The starting design is a nanobody modelled against a SLOG family protein from Bifidobacterium, with all three CDR loops gathered around one target helix.

Target sequence: MSDFRIIVTGGRTRSSAQDYIQLLDAFTRETDARYPGMRQLPVTIVQGGCPDGMDDWARVLAEECACKCETFLADWKKHGRAAGPIRNQAMADAGADLCLAFPSAGRSLGTWDMIRRACAAGIETRIYPEAAHE

Starting nanobody: QVQLVESGGGLVQAGGSLRLSCAASGFTFSDSVIAWYRQAPGKEREWVAAIDTRDGNTRYADSVKGRFTISRDNAKNTVYLQMNSLKPEDTAVYYCNVFYFLGGSSLENYWGQGTQVTVSA

The predicted pose of the binder on its target:
């Protein structure tokens, strides 16, 4: 049986403890509904490999939940500005059952690019905007 | 208000063709993702094909690649699904679905009412 695959995408500045709590709440809601009471989740978390922000929180979540974690790295040297969108397309092409998206307040072009590609690939997508305050 | 109206369904013999239309209004058509889904009796709704109306990029489910073509006419706010080499397993209600983006801060999702496609053996 194959794992339930969840893409996590989000802003590079969403690195607070509250951002992790929001990710954890979203993930738990989806996995508890699907796998009630299960201690070993048949879930793979898929993320874009950024060293901080929501990609980093997704890797932390996978470790804490003992879930598999797949990383799709952008090749900035090879593709320049196109590296992010190319990596996002590869994530969509690999397929997923769900996309949990956490765009930053204001501009969050990479996250919205991933959302658009997930929607175009028929991947169910849920959006968790950042609270607009500072 | 958002409206999606599907048309072009009907009864066709296996190997035949149909063209479905999805006429859209009430949102910025040229900056959206529009998809076709289908649902056969007793089965879950299945994604078939999608087009990003901004750049024309298309995607297809493996079961329809090479047989179905999705296209758009931005001047008419319409998306088409050309279905060729139809098989009995293509029998379903076909739904048009749109995702459109409100200034990059939210996503809205709407469904049409569906059009029946029946492919006889």
């Amino acid at each position: 049986m194959s794992d339930f695959r969840i893409i996590v995408t989000g802003g590079r500045t969403r690195s607070s403890a509250q951002d992790y709590i929001q990710l954890l709440d979203a993930f738990t809601r989806e996995t508890d509904a699907r796998y009630p009471g299960m201690r070993q989740l048949p879930v793979t978390i898929v993320q874009g490999g950024c060293p901080d922000g929501m990609d980093d929180w997704a890797r932390v979540l996978a470790e804490e939940c003992a879930c598999k974690c797949e990383t799709f790295l952008a090749d900035w040297k090879k593709h320049g500005r196109a590296a992010g969108p190319i990596r996002n397309q590869a994530m969509a092409d690999a397929g997923a059952d769900l996309c949990l998206a956490f765009p930053s307040a204001g501009r969050s072009l990479g996250t919205w690019d991933m959302i658009r590609r997930a929607c175009a690939a028929g991947i169910e997508t849920r959006i968790y905007p950042e609270a607009a305050h500072e | 208000q958002v409206q999606l109206v599907e048309s072009g369904g009907g009864l066709v013999q296996a190997g035949g063709s149909l063209r479905l239309s999805c006429a859209a209004s009430g949102f910025t058509f040229s900056d959206s993702v529009i998809a076709w889904y289908r649902q056969a009796p007793g089965k879950e709704r299945e994604w078939v094909a999608a087009i990003d109306t901004r750049d024309g990029n298309t995607r297809y489910a493996d079961s329809v690649k090479g047989r179905f073509t999705i296209s758009r006419d931005n001047a008419k706010n319409t998306v088409y699904l050309q279905m060729n080499s139809l098989k009995p397993e293509d029998t379903a209600v076909y739904y048009c679905n749109v995702f459109y983006f409100l200034g990059g801060s939210s996503l809205e999702n709407y469904w049409g009412q569906g059009t029946q496609v029946t492919v006889s053996a």

Numbering runs sequentially along each chain, without an antibody scheme. The binder's Asp31 and Asp52 form salt bridges with target Arg116, and its Arg59 pairs with target Asp93. Binder Val33, Trp47, Ala50 and Phe99 cover the target's Cys119 to Gly122 stretch.

All structures and binding outcomes here are computed predictions, not experimental findings. Each mutant is built from, and compared with, the best design so far: the incumbent.

## Mutant 1: Phe99Leu + Ser106Tyr

Phe99 rests on target Cys119, while Ser106 grazes target Trp112. With Phe99Leu + Ser106Tyr, predicted affinity worsens sharply. No reliable pose emerges, so contacts cannot explain the loss.

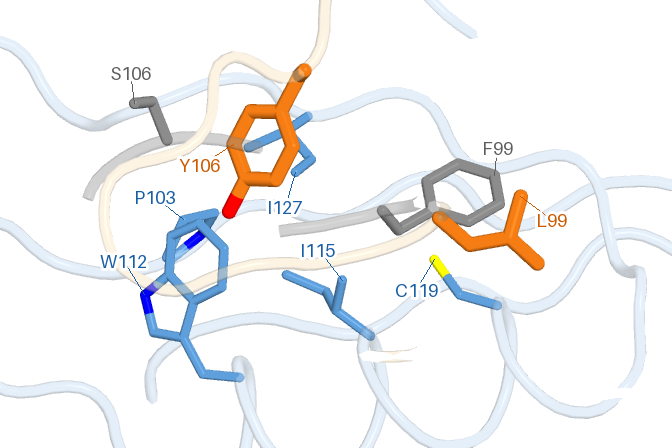
Phe99Leu + Ser106Tyr overlaid on the earlier pose, with old side chains gray, new ones orange, and target residues, including Trp112 and Cys119, blue. Here and below, any dashes link polar atoms that lie close in one sampled model; only those that persist from model to model count as bonds in the text.

## Mutant 2: Arg54Thr + Ser105Ile + Ser106Met

Arg54 lies against the like-charged target Arg116, and both serines only brush target Trp112. Given these three mutations, the mutant is expected to surpass the incumbent in binding, and all three carry forward.

Thr54 hydrogen-bonds to target Arg116. Ile105 and Met106 settle onto target Trp112, which binder Phe101 lets go, and Met106 also reaches target Ile127. Covering the tryptophan with nonpolar side chains plausibly helps, though no mutation can be credited alone.

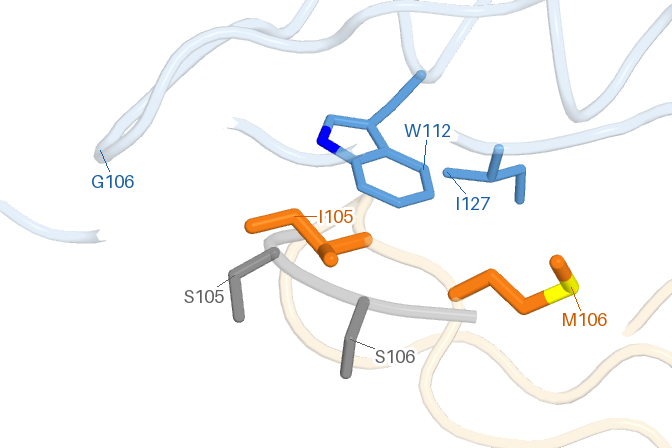
Ser105Ile + Ser106Met near target Trp112 and Ile127, with the old binder overlaid on the new pose.

## Mutant 3: Phe101Asn + Gly103Ala

Phe101 leans on target Arg116, and Gly103 skims target Leu109. The Phe101Asn + Gly103Ala form is predicted to grip far less tightly. Its placement is uncertain; losing the ring or restricting the loop could be responsible.

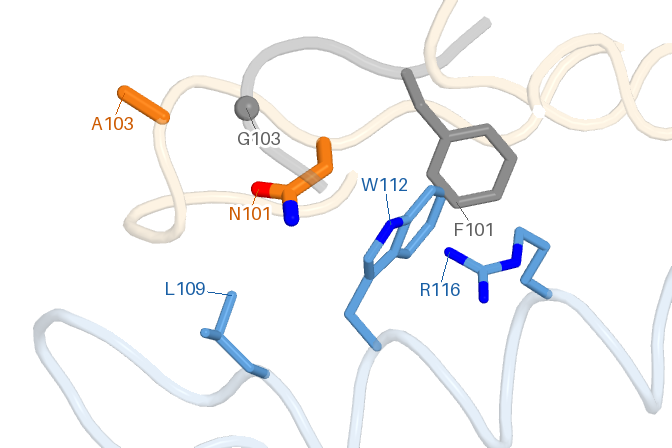
Phe101Asn + Gly103Ala with target Leu109, Trp112 and Arg116.

## Mutant 4: Asp31Glu + Gly104Ser

Asp31 pairs with target Arg116, while Gly104 hardly meets target Trp112. With Asp31Glu + Gly104Ser, computed binding goes down steeply, leaving no dependable pose. Charge is preserved, so side-chain reach or loop shape may matter.

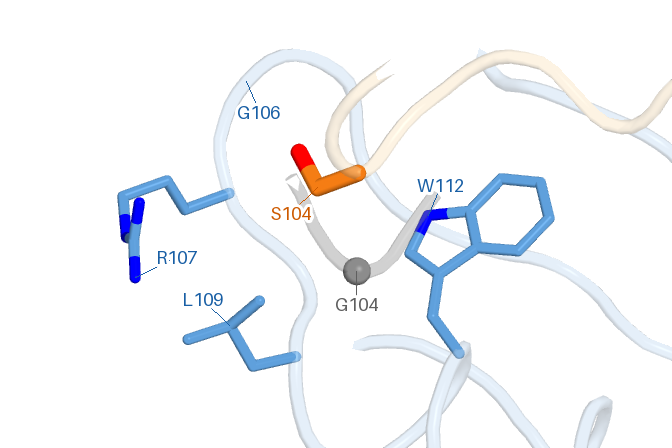
Gly104Ser overlaid on the earlier pose, near target Leu109 and Trp112.

## Mutant 5: Thr54Gly + Leu102Glu + Ile105Glu

Thr54 hydrogen-bonds to target Arg116, Leu102 has no stable partner, and Ile105 sits on target Trp112. After these mutations, predicted affinity worsens.

Gly54 scarcely reaches the arginine, Glu102 finds no partner, and Glu105 still meets the tryptophan. The lost hydrogen bond and a charge beside the aromatic ring are both plausible costs.

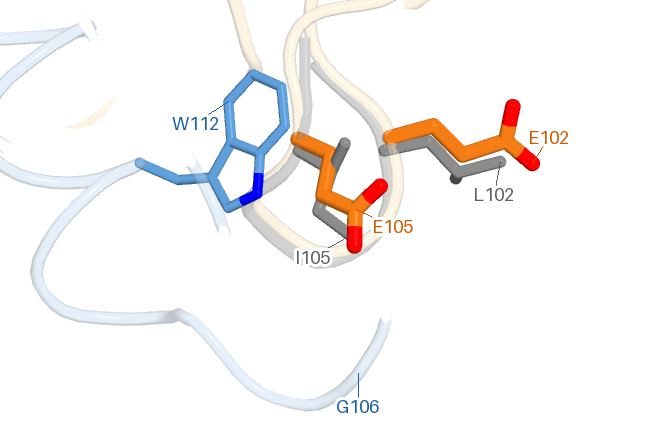
Leu102Glu + Ile105Glu with target Gly106 and Trp112.

## Mutant 6: Val33Arg + Phe101Val

Val33 touches target Arg116 and Ala120, and Phe101 shares that arginine. Given Val33Arg + Phe101Val, binding is expected to fall far short of the incumbent's. No clear pose results, perhaps because a long, positive side chain suits this spot poorly.

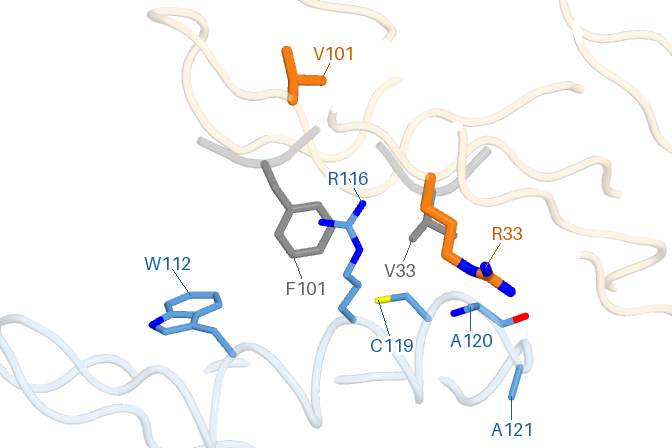
Val33Arg + Phe101Val overlaid on the earlier pose, near target Arg116 and Ala120.

## Mutant 7: Thr54Arg + Thr58Arg

Thr54 holds its hydrogen bond to target Arg116, while Thr58 makes no lasting contact. The Thr54Arg + Thr58Arg form is predicted to grip more tightly and becomes the incumbent.

The restored Arg54 lies along target Arg116 and now forms a salt bridge with target Asp113, which may outweigh repulsion from target Arg116 and Arg117. Arg58 has no steady partner, though it could contribute indirectly. This also hints that mutant 2 owed its gain to its CDR3 mutations.

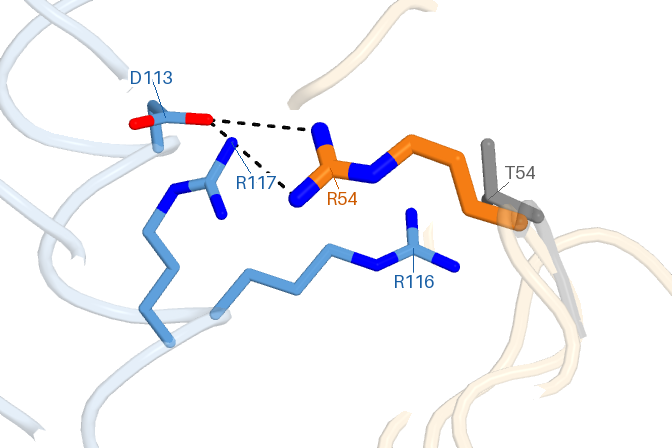
Thr54Arg with target Asp113, Arg116 and Arg117.

## Mutant 8: Val33Leu + Phe101Asn

Val33 nestles against target Arg116 and Ala120, with Phe101 also on the arginine. With Val33Leu + Phe101Asn, modelled binding drops heavily, and the pose is unresolved. Phe101Asn has now appeared in two large losses, though never alone.

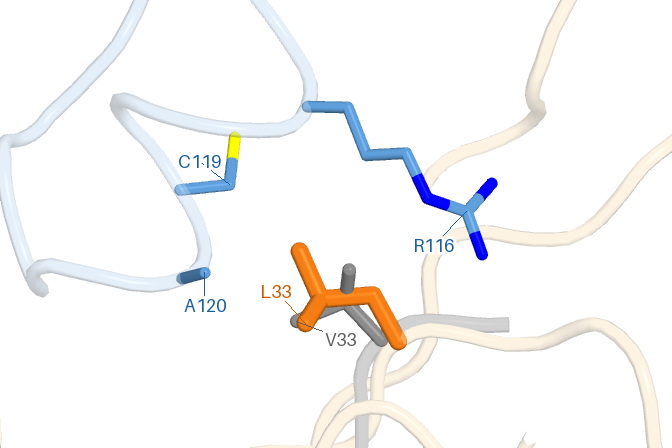
Val33Leu with target Arg116, Cys119 and Ala120.

## Mutant 9: Arg54Lys + Ile105Ala

Arg54 bridges to target Asp113, and Ile105 covers target Trp112. With Arg54Lys + Ile105Ala, predicted affinity is much worse.

Lys54 touches target Arg116 but loses the salt bridge, while Ala105 stays on the tryptophan. Lysine may lack arginine's reach, and alanine offers less nonpolar surface.

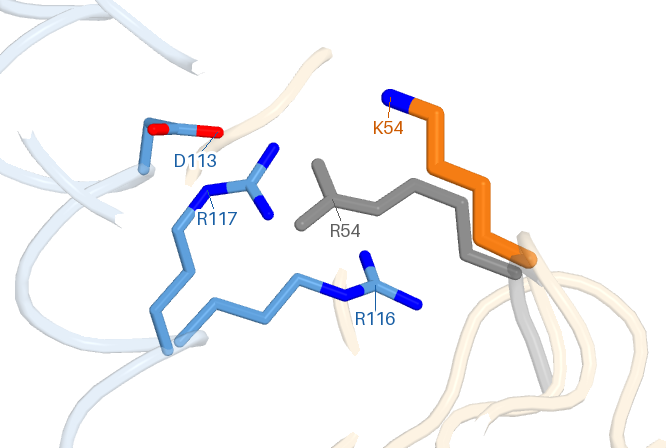
Arg54Lys with target Asp113, Arg116 and Arg117.

## Mutant 10: Asp52Glu + Ile105Leu

Asp52 pairs with target Arg116, and Ile105 contacts target Trp112. Given Asp52Glu + Ile105Leu, the mutant is expected to bind far more weakly than the incumbent. It has no trustworthy pose. Both mutations conserve chemistry, suggesting that shape matters at one or both sites.

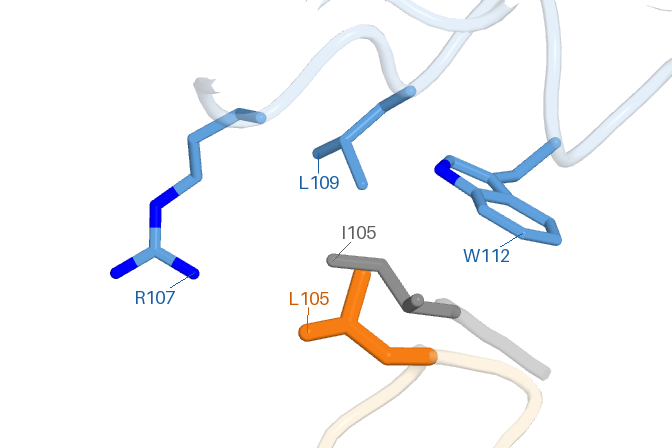
Ile105Leu overlaid on the earlier pose, near target Arg107, Leu109 and Trp112.

## Mutant 11: Val33Lys + Phe99Thr + Phe101Leu

Val33, Phe99 and Phe101 together cover target Arg116, Cys119 and Ala120. The triple mutant is predicted to hold on far less tightly. It cannot be placed reliably, possibly because this nonpolar patch loses two rings and gains a charge.

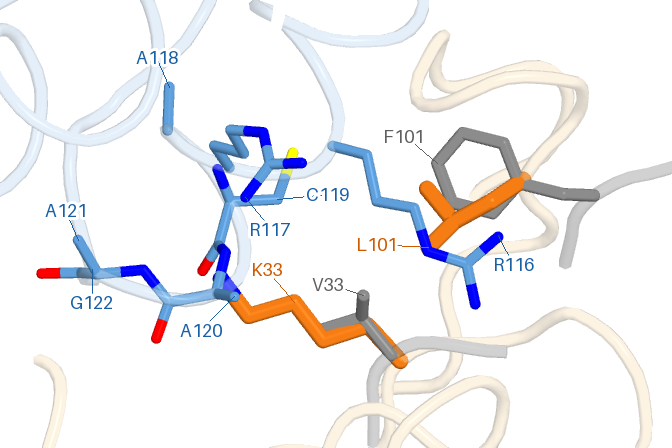
Val33Lys + Phe101Leu overlaid on the earlier pose, along target Arg116 to Gly122.

## Mutant 12: Asp52Asn + Arg54Phe

Asp52 and Arg54 form salt bridges with target Arg116 and Asp113, respectively. With Asp52Asn + Arg54Phe, computed binding plunges, and no convincing pose remains. Neither neutral replacement can make a salt bridge, a likely reason.

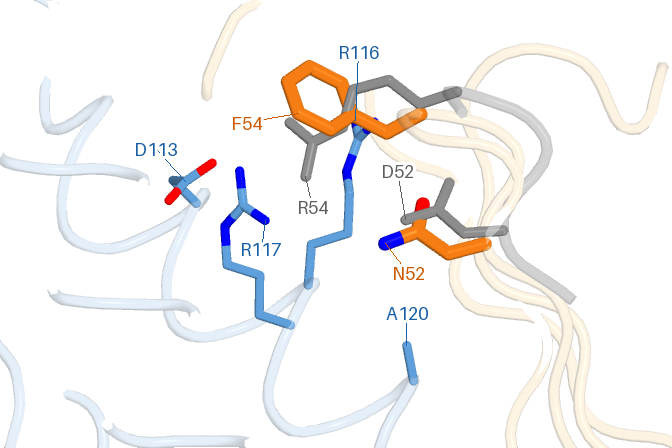
Asp52Asn + Arg54Phe with target Asp113, Arg116 and Arg117.

## Mutant 13: Arg59Ile + Ile105Phe

Arg59 pairs with target Asp93, while Ile105 rests on target Trp112. After Arg59Ile + Ile105Phe, predicted affinity worsens greatly. The pose is uncertain, but the missing charge or the bulkier ring could be the cause.

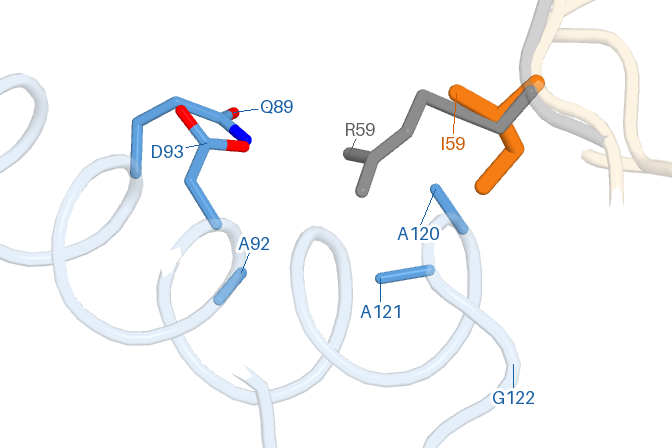
Arg59Ile overlaid on the earlier pose, near target Gln89, Asp93 and Ala121.

## Mutant 14: Ala50Trp + Phe99Trp

Ala50 faces target Ala120, and Phe99 meets target Cys119. Given Ala50Trp + Phe99Trp, expected binding falls far below the incumbent's. No settled pose appears; two tryptophans may be too much bulk so close to the helix.

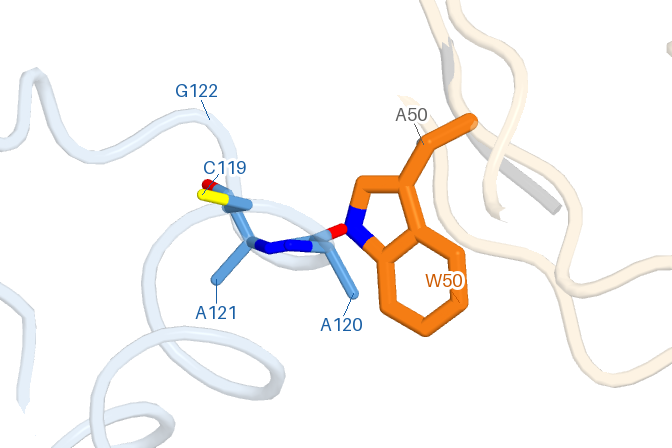
Ala50Trp overlaid on the earlier pose, along target Cys119 to Gly122.

## Mutant 15: Phe101Tyr + Ile105Leu

Phe101 lies against target Arg116, and Ile105 against target Trp112. The Phe101Tyr + Ile105Leu form has a much weaker predicted grip, with no reliable pose to explain it. Ile105Leu, shared with mutant 10, is a suspect, but so is the added hydroxyl.

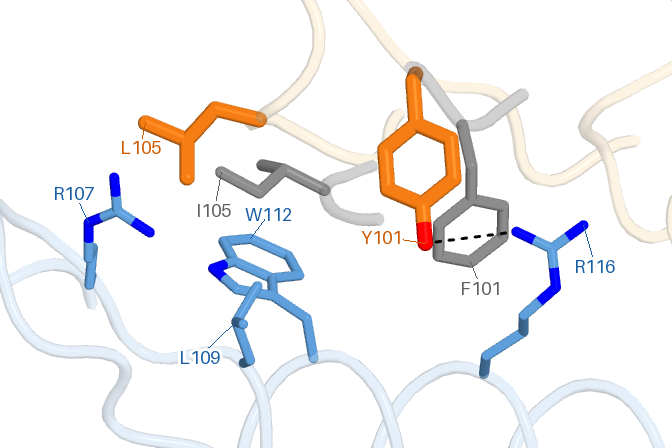
Phe101Tyr + Ile105Leu with target Leu109, Trp112 and Arg116.

## Mutant 16: Phe99Met + Leu107Val

Phe99 touches target Cys119, while binder Leu107, initially against target Ile127, now has no consistent contact. With Phe99Met + Leu107Val, predicted binding goes up, making this the incumbent.

Met99 keeps the cysteine contact, and Val107 has no steady partner. Flexible methionine may fit better than the leucine, threonine or tryptophan tried here, but each came with other mutations, and these contacts do not explain the gain.

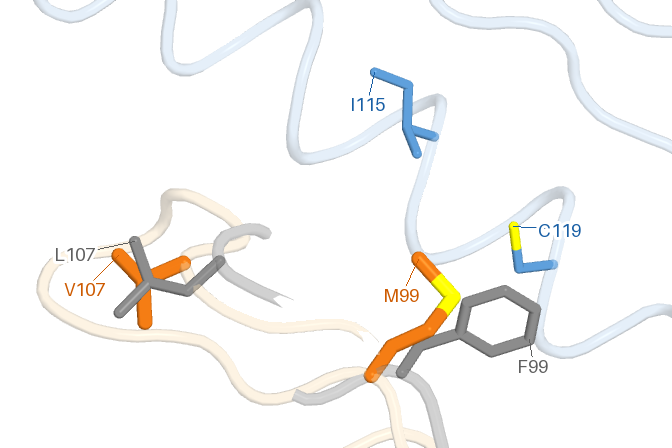
Phe99Met + Leu107Val with target Ile115 and Cys119.

## Mutant 17: Gly104Ser + Ile105Thr

Gly104 brushes target Leu109 and Trp112, while Ile105 now fits against both and against target Arg107. With Gly104Ser + Ile105Thr, predicted affinity worsens sharply.

Ser104 keeps the glancing contacts, but Thr105 retains only the tryptophan. The smaller, more polar threonine probably covers this patch less well, though losing glycine's flexibility could also hurt.

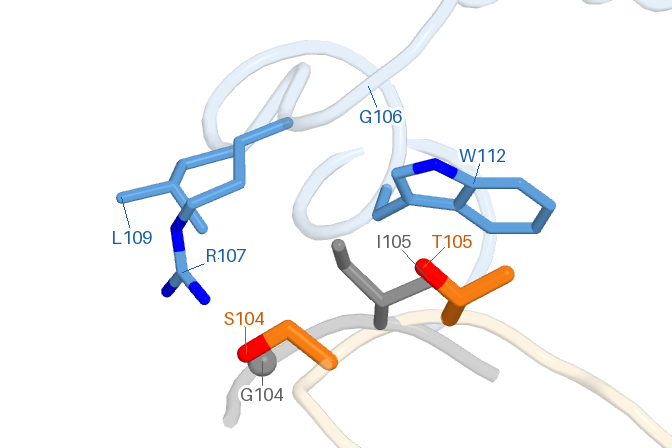
Gly104Ser + Ile105Thr with target Arg107, Leu109 and Trp112.

## What this target wants

The best design is mutant 16, predicted to bind far better than the start, with a confidently modelled interface. It carries Thr58Arg + Phe99Met + Ser105Ile + Ser106Met + Leu107Val, with position 54 back to arginine.

Final nanobody: QVQLVESGGGLVQAGGSLRLSCAASGFTFSDSVIAWYRQAPGKEREWVAAIDTRDGNRRYADSVKGRFTISRDNAKNTVYLQMNSLKPEDTAVYYCNVMYFLGGIMVENYWGQGTQVTVSA

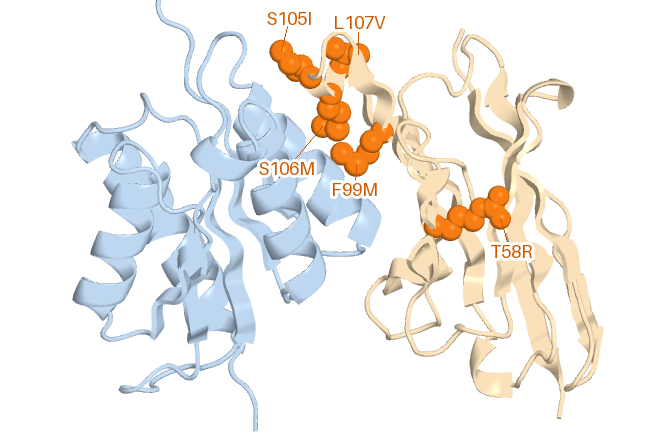
The final complex, with the target pale blue, the binder pale orange, and side chains that differ from the start as orange spheres.

The predictions favor surrounding target Arg116 with short acids at binder positions 31 and 52, plus Val33 and Phe101. They also favor arginines at 54 and 59, which reach target Asp113 and Asp93.

Elsewhere, the preference is for well-fitted nonpolar side chains. Binder Trp47, a small Ala50 and a flexible Met99 cover target Cys119 to Gly122. Ile105 and Met106 cover target Trp112, with glycines retained at binder positions 103 and 104.

The predictions discourage bulk or charge at binder position 33, bulk at 50, broken salt bridges, and even conservative replacements for Phe101 or Ile105. Because every mutant combines mutations, the evidence is firmer for this overall pattern than for any single position.